Fitting a minibinder to a Flavobacteriales response regulator

This site poses a problem of mixed chemistry. Its largely helical surface carries aliphatic and aromatic side chains interspersed with acidic and basic ones, so a binder must cover greasy patches while accommodating charges of both signs. The target is a two-component system response regulator from Flavobacteriales, possibly just one domain of it, and the binder is a helical miniprotein of 82 residues. All structures and binding effects described here are model predictions, not experimental findings.

Target sequence: MLLTIYILYVDDEESNLIALKATFRRDYEVFTATSGQEALDLLKNQVVNVIISDQRMPGMNGVEFFQKAKEILPGPIRILLTGYADINAVIDAINKGEVYRYVQKPWDEDDLRFILNSDFELFDLRSRNGELTDKLKKVNKQLEFLLRQNLIS

Starting binder sequence: SKEKILEIALENYFKGLEAEQQGDFEEFLKMYAILEVVAQILGLGYVEREFTKYLFQFLKGEITFEEHKKLVRKLYREALKQ

Modelled complex:
């Protein structure tokens, strides 16, 4: 069974929100917000897998939004969408764990679809491996304890 | 130079993938993301689909780490020549 990827797209220009939602709503569940603050409010009541934000927004820019969003809901993949290669700010946000990926505007539908699907798969694979590793560690500790009891007793 | 910048990003990516094997997924994500930024700046973003294929082949155990490094280095070095 295929899981639907839930996306929050944040951009202060409503026409951009309409265009992206129209492009991807067939295969994805797309939520939109016109500001970082509106997006933060939405995240209190809506879990999403991916957050896409424009960098240049009035008041709260994309990186500032992601910093706050990470504190509320740290799990979603955070993608910065910008028409400008602000490379030092992007690298800094990546090193702080605030942004996972940079996508240059204008976005291409097929490229963004590939990015969304492949990044979701990567994060899902990491989650599953982490859980299995933790379970194996617990089983190994239990086995070591039981072996110790047999040797001592 | 373009070659030097790319080689630094690649070596950091490989170190990050070693860190992932030791449980540090966040360090891997950072180095992977930085390689993507470097590739975009150098005009090499178009190889991402093939690179991603090699990454998943390694993560799923279909190729070894050494085979992955060889494939990725070849991919980016050939792309840089064009």

The starting binder engages the target through its second and third helices. On helix 2, binder F25, F28, L29 and Y32 cover a patch formed by target Y100, L122, F123 and R126, while binder K30, A33, V37 and I41 run along target I87, I94, N95 and Y102. Helix 3 lies against target F114, L122 and L125, and its E48, R49 and K60 form salt bridges with target R101, D111 and E121, respectively. Each mutant is made from the running best, initially the starting design, and compared with it.

The first mutant combines K30A and R49L, and its predicted affinity is far lower. In the starting design, binder K30 rests against target I94 and N95 and hydrogen-bonds to the N95 backbone. Binder R49 bonds to the backbone of target D110, pairs with D111 and leans on F114. Neither replacement can make those polar interactions, but the mutant cannot be placed reliably on the target, so the explanation is an inference.

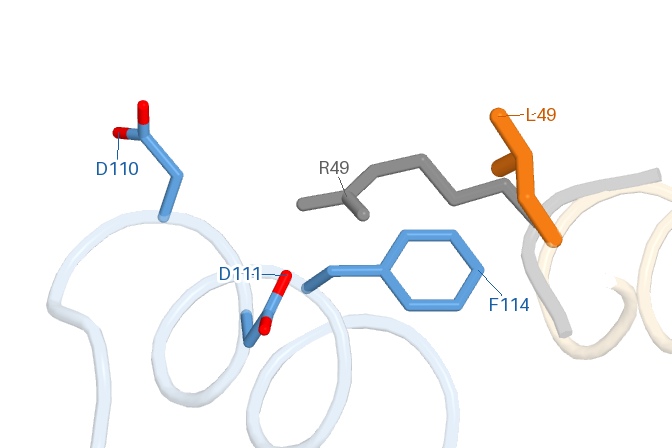
R49L beside target D110, D111 and F114, with the old side chain gray, the new one orange and the target's residues blue. Each close-up shows one of several predicted models, with close polar atoms joined by dashes; the text counts only contacts that most of the models share.

With L29N and M31V, predicted affinity is lower. Binder L29 touches target Y100 and F123. Asparagine keeps Y100 and adds a hydrogen bond to target R126, but gives up F123, and binder F28 loses target L122. Position 31 goes from grazing target N95 to making no lasting contact. The new hydrogen bond, even with an added contact between binder I34 and target I91, apparently fails to repay the lost hydrophobic packing.

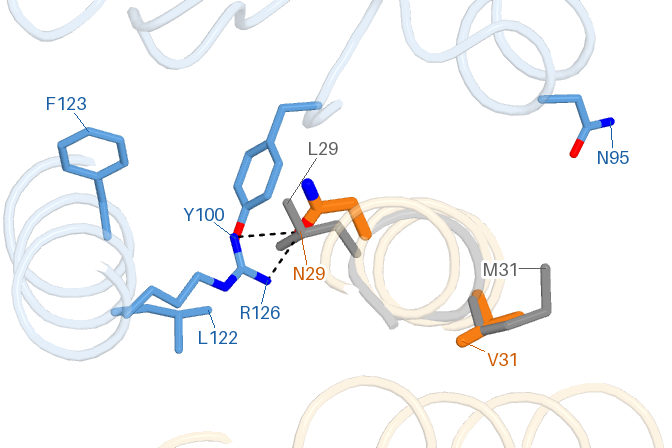
L29N and M31V with target N95, Y100, L122, F123 and R126.

Pairing F25N with R49L gives far lower predicted affinity. The ring of binder F25 lies against target R126, and asparagine offers much less surface there. Leucine at 49 again removes the charge facing target D111. No dependable binding mode emerges. R49L is common to two large losses, which casts suspicion on it without isolating it.

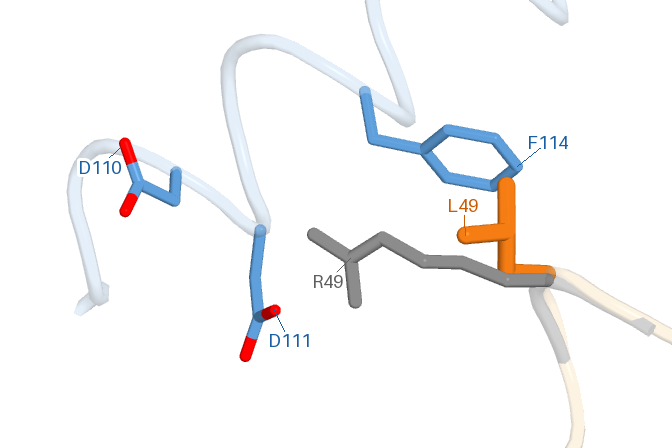
R49L near target D110, D111 and F114, with the mutant laid onto the earlier design's pose.

Predicted affinity falls far below the running best with K30A and F56R. Binder F56, on helix 3, sits against target E121, L122 and L125. Arginine might in principle pair with the glutamate, but it also brings a charge up to the leucines, while alanine at 30 cannot bond to target N95 as lysine does. The mutant's placement is too uncertain to show which matters more.

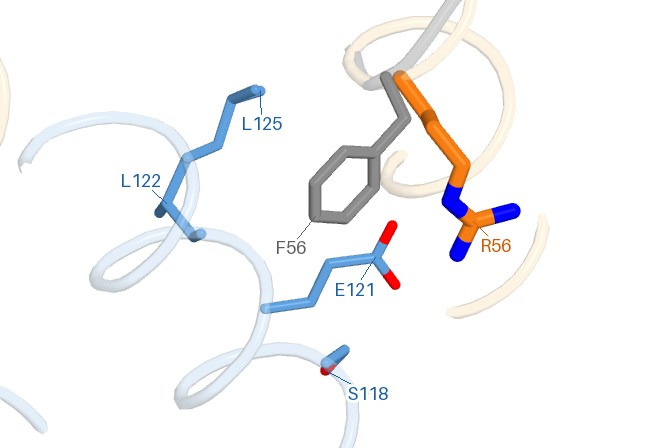
F56R near target S118, E121, L122 and L125, with the mutant laid onto the earlier design's pose.

L29A together with A33V yields far lower predicted affinity. These substitutions shift bulk along one turn of helix 2. Alanine shortens the side chain that reaches target Y100 and F123, and valine adds a branch where binder A33 meets target I94. A cavity at one position and crowding at the other are plausible, though there is no trustworthy complex in which to check.

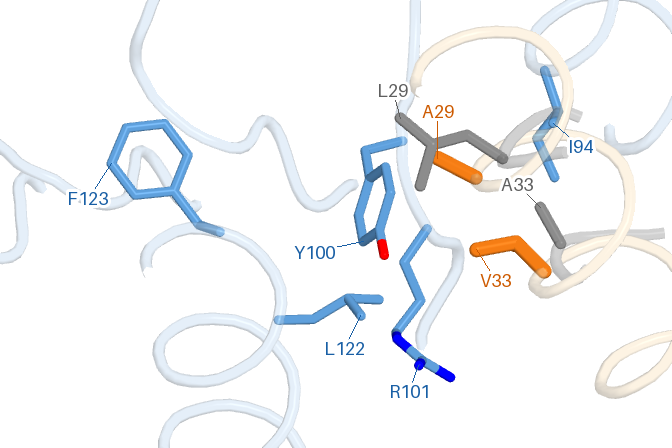
L29A and A33V with target I94, Y100, R101, L122 and F123.

The single substitution Y32R gives higher predicted affinity. Tyrosine at this helix 2 position lies against target Y100 and L122. Arginine trades those contacts for a salt bridge with target D119, despite coming close to the like charge of target R101. Nearby, the backbone of binder G23 gains a hydrogen bond to target R126, binder F25 reaches target F123, and binder A33 meets target Y100. Binder I41 and E48 lose their packing with target I87 and F114, respectively. The new ion pair and the reseating around it probably outweigh these costs. Y32R is carried forward as the running best.

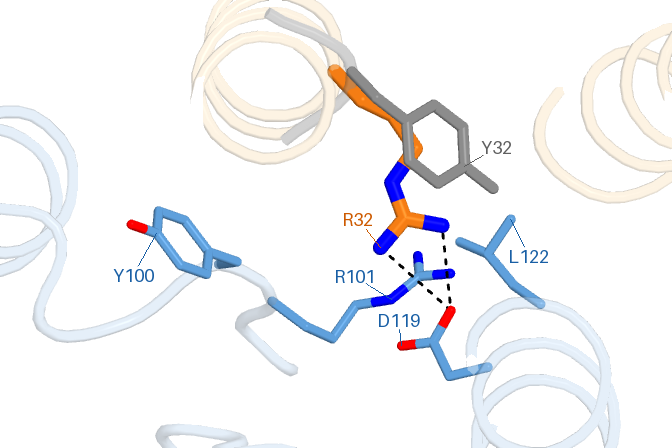
Y32R among target Y100, R101, D119 and L122.

For K30Y with F56H, predicted affinity is far lower. In the running best, binder K30 touches target N95, and binder F56 covers target S118, E121 and L122. Tyrosine puts a rigid ring in place of a flexible chain, and histidine is smaller and more polar than phenylalanine. Either could disturb the fit, but the model finds no convincing arrangement of the two proteins.

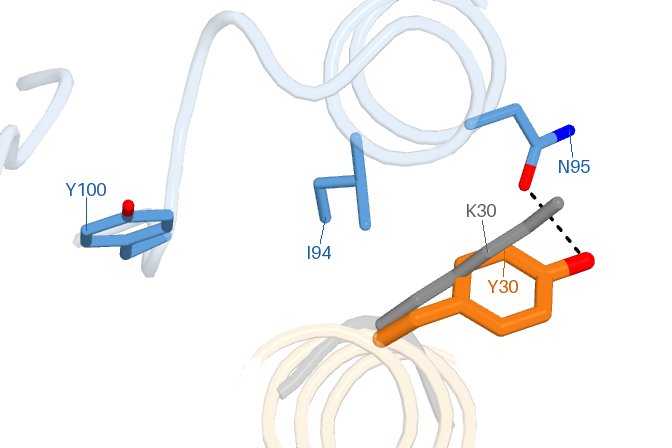
K30Y beside target I94, N95 and Y100.

The mutant carrying K30F and Q40G also has far lower predicted affinity. Phenylalanine at 30 touches target I94 as well as N95, whereas glycine at 40 abandons the glutamine's contact with target Y102. Between them on helix 2, binder I34 loses target I94 and binder V37 loses target I91. Glycine tends to destabilize helices and the ring may displace its neighbors, so either substitution could loosen this stretch.

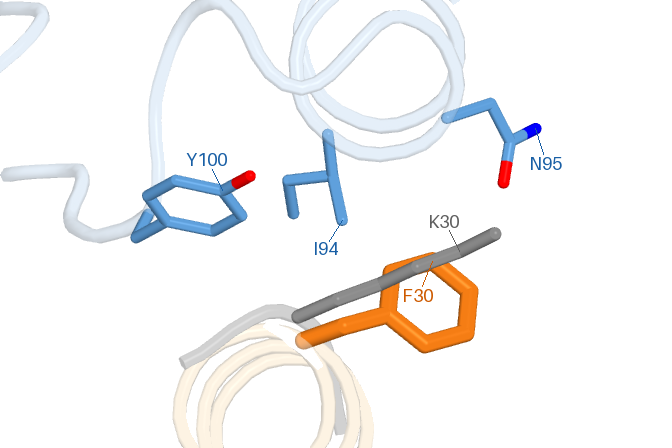
K30F beside target I94, N95 and Y100.

F28Y and L29F together leave predicted affinity far lower. Binder residue 28 still touches target L122, and residue 29 keeps target Y100 while exchanging F123 for L122. Binder K30 regains its hydrogen bond to target N95, but binder F25 loses target L122 and F123, and binder G23 loses its bond to target R126. The larger side chains seem to push the start of helix 2 out of place, a reminder that added bulk can cost a neighbor its contacts.

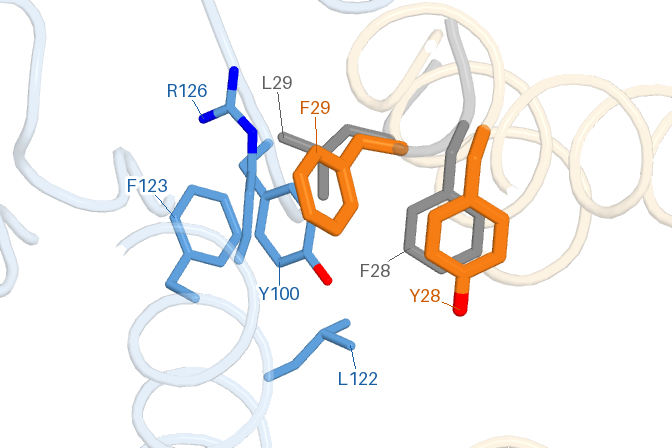
F28Y and L29F with target Y100, L122, F123 and R126.

K70E leaves predicted affinity about the same. This binder position is on helix 4, and neither lysine nor glutamate makes a persistent contact with the target, which probably explains why reversing the charge matters so little. The hydrogen bond from binder K30 to target N95 reappears without evident benefit. The substitution is not kept.

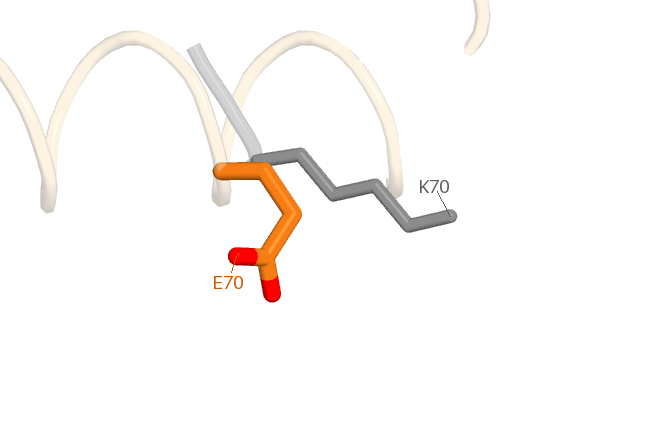
K70E, with no target residue close enough to be drawn.

With R32S and E36A, predicted affinity is lower. Serine only brushes target Y100 and loses the salt bridge to D119, while alanine removes the one between binder E36 and target R101. Binder G23 and F25 also lose their hold on target R126 and on L122 and F123, respectively. Binder K30 and I41 recover their starting interactions with target N95 and I87, but this apparently does not make up the difference.

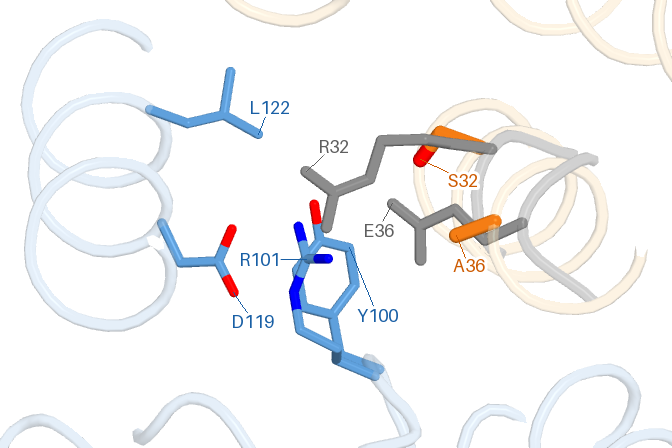
R32S and E36A with target Y100, R101, D119 and L122.

Predicted affinity is essentially unchanged by Q40I. Isoleucine lies against target Y102 just as glutamine does, suggesting that either side chain supplies enough surface there. Binder E26 gains a salt bridge to the target's own K70, and binder K30 bonds to target N95, yet neither brings a net gain. The running best keeps Q40.

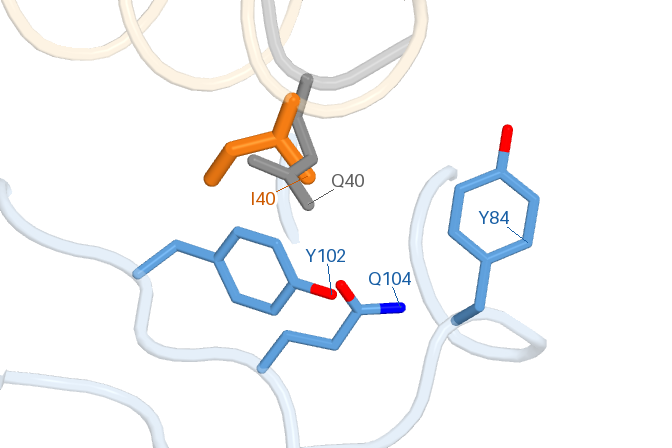
Q40I near target Y84, Y102 and Q104.

Combining R32Q with Q40E makes predicted affinity far lower. Glutamine at 32 has no charge to pair with target D119 and only skims R101 and L122. Glutamate at 40 makes just glancing contact with target Y102 and Q104. Binder F25 loses target F123, although binder K30 and I41 recover their starting contacts. The missing salt bridge is a likely contributor, but the new acid at 40 may share the responsibility.

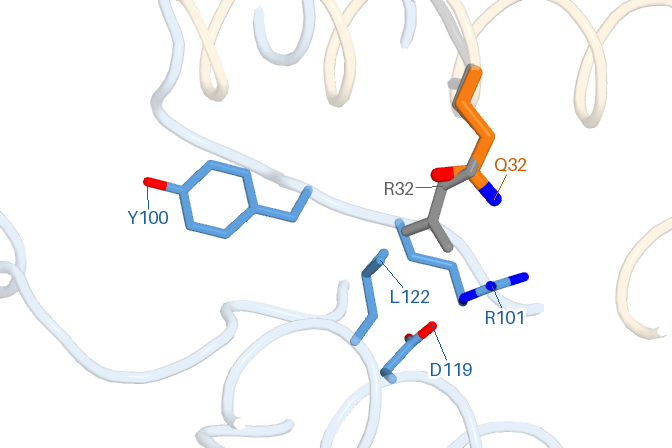
R32Q with target Y100, R101, D119 and L122.

I34L with E36F gives higher predicted affinity. Both positions are on helix 2. Leucine at 34 keeps the isoleucine's contact with target I94, and leucine generally suits a helix better. At 36, a salt bridge with target R101 gives way to a phenylalanine lying against that arginine. An aromatic ring can cover arginine's aliphatic stem or interact with its cationic head, and it costs less to desolvate than a carboxylate. Either substitution could supply the gain, and both join Y32R in the running best.

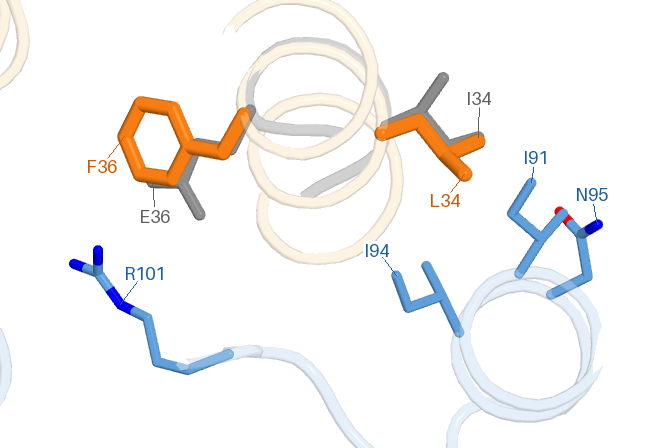
I34L and E36F with target I91, I94, N95 and R101.

Against this running best, F36A with R49Y has lower predicted affinity. Alanine leaves target R101 and only grazes Y102. Tyrosine at 49 preserves the contact with target F114 but loses the hydrogen bond to the D110 backbone and the salt bridge to D111. A ring therefore reproduces only the nonpolar part of this arginine's role, though the loss at 36 may matter as well.

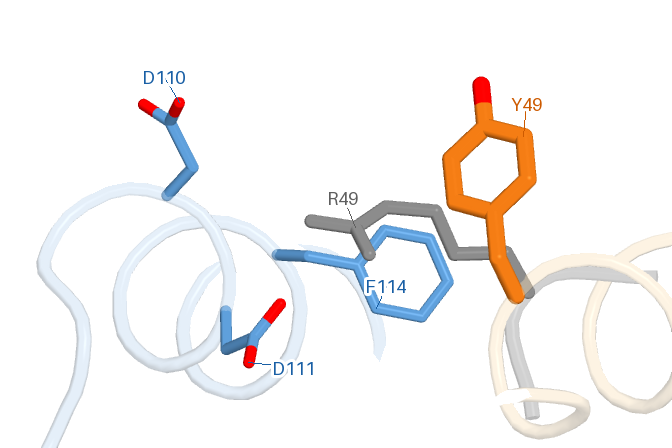
R49Y beside target D110, D111 and F114.

Predicted affinity is far lower for E26I with A33R. Binder E26 rests against target Y100, and binder A33 fits against both I94 and Y100. Arginine at 33 would bring a long, charged side chain into a hydrophobic spot that accommodates a methyl group. Crowding would fit the earlier mutant containing A33V too, but neither has a credible modelled complex, and isoleucine at 26 may contribute.

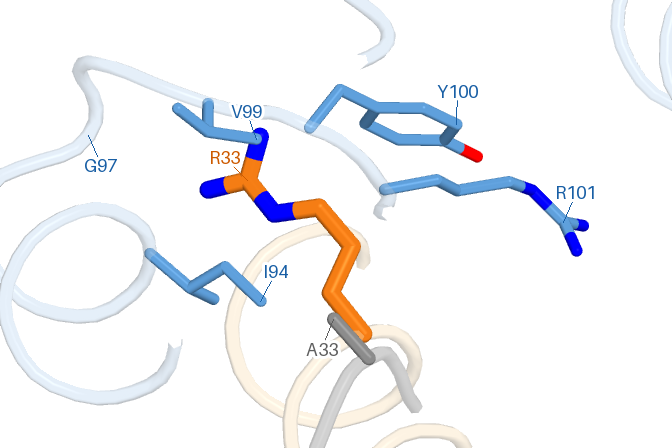
A33R among target I94, G97, V99, Y100 and R101.

R32K with L34I, two conservative substitutions, results in lower predicted affinity. Lysine remains near the positive charge of target R101 but forms no salt bridge with D119, and binder A33 loses target Y100. The restored isoleucine at 34 still touches target I94. Arginine's reach and broad guanidinium group may matter beyond charge alone, although the reversal at 34 prevents a clean comparison.

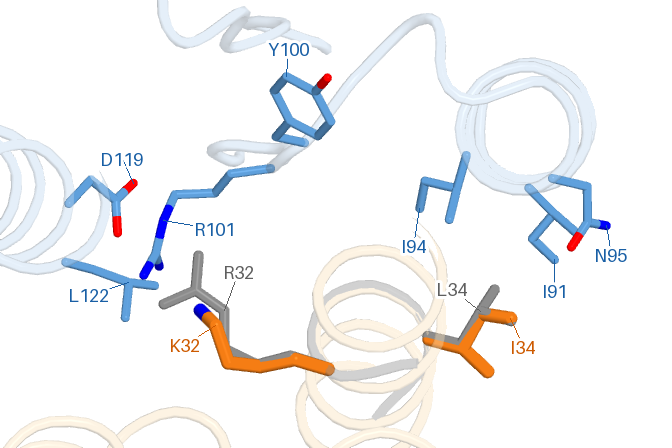
R32K and L34I with target I91, I94, N95, Y100, R101, D119 and L122.

G23W on its own gives far lower predicted affinity. Binder G23 sits in the loop before helix 2, where its backbone hydrogen-bonds to target R126. Tryptophan loses that bond and reaches target T133 and K137 instead. Binder E20 gains a salt bridge to target R126 and binder F56 touches target L125, so the contacts alone do not account for so large a drop. The loop may need a backbone shape that glycine adopts most easily.

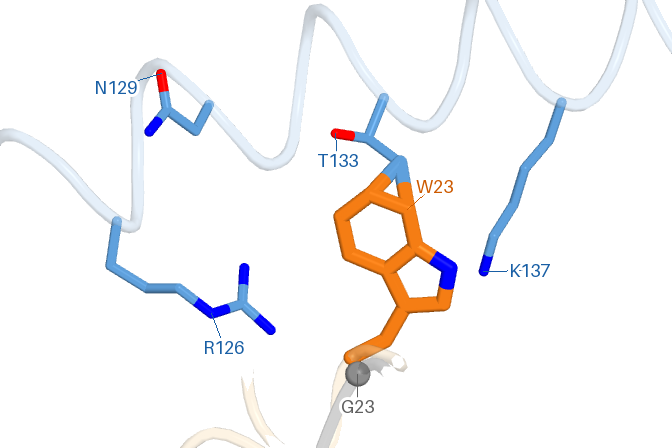
G23W with target R126, N129, T133 and K137.

The best design overall carries Y32R, I34L and E36F. Its predicted affinity is far higher than that of the starting design, and its interface is modelled with confidence.

Final binder sequence: SKEKILEIALENYFKGLEAEQQGDFEEFLKMRALLFVVAQILGLGYVEREFTKYLFQFLKGEITFEEHKKLVRKLYREALKQ

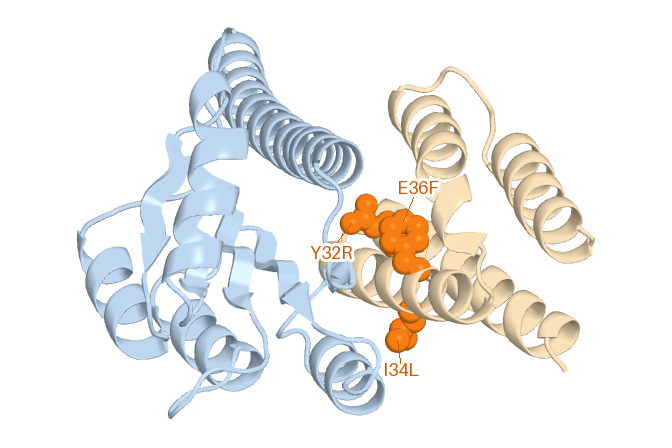
The whole final complex, with the target pale blue, the binder pale orange and the side chains that differ from the start shown as orange spheres.

For this target, the predictions favor a closely fitted hydrophobic face on binder helix 2. F25, F28 and L29 cover target Y100, L122 and F123, a small A33 sits against I94 and Y100, and aliphatic L34 and V37 meet I94, I91 and I87. Arginine at 32 reaches target D119 and has the clearest support, since it raises predicted affinity on its own. Phenylalanine at 36, against target R101, is favored in combination with L34. Glycine is preferred to tryptophan at 23, while position 40 accepts glutamine or isoleucine.

The predictions also favor keeping K30 beside target N95 and, on helix 3, R49 at target D110, D111 and F114 and F56 against target L122, although these were changed only in pairs. Binder E48 and K60 form salt bridges with target R101 and E121 but remain untested. The changes to avoid, most of them judged from paired substitutions, are enlarging 33, shrinking or enlarging 29, putting polar side chains at 25 or 56, replacing the arginines at 32 and 49, and adding bulk to the loop at 23.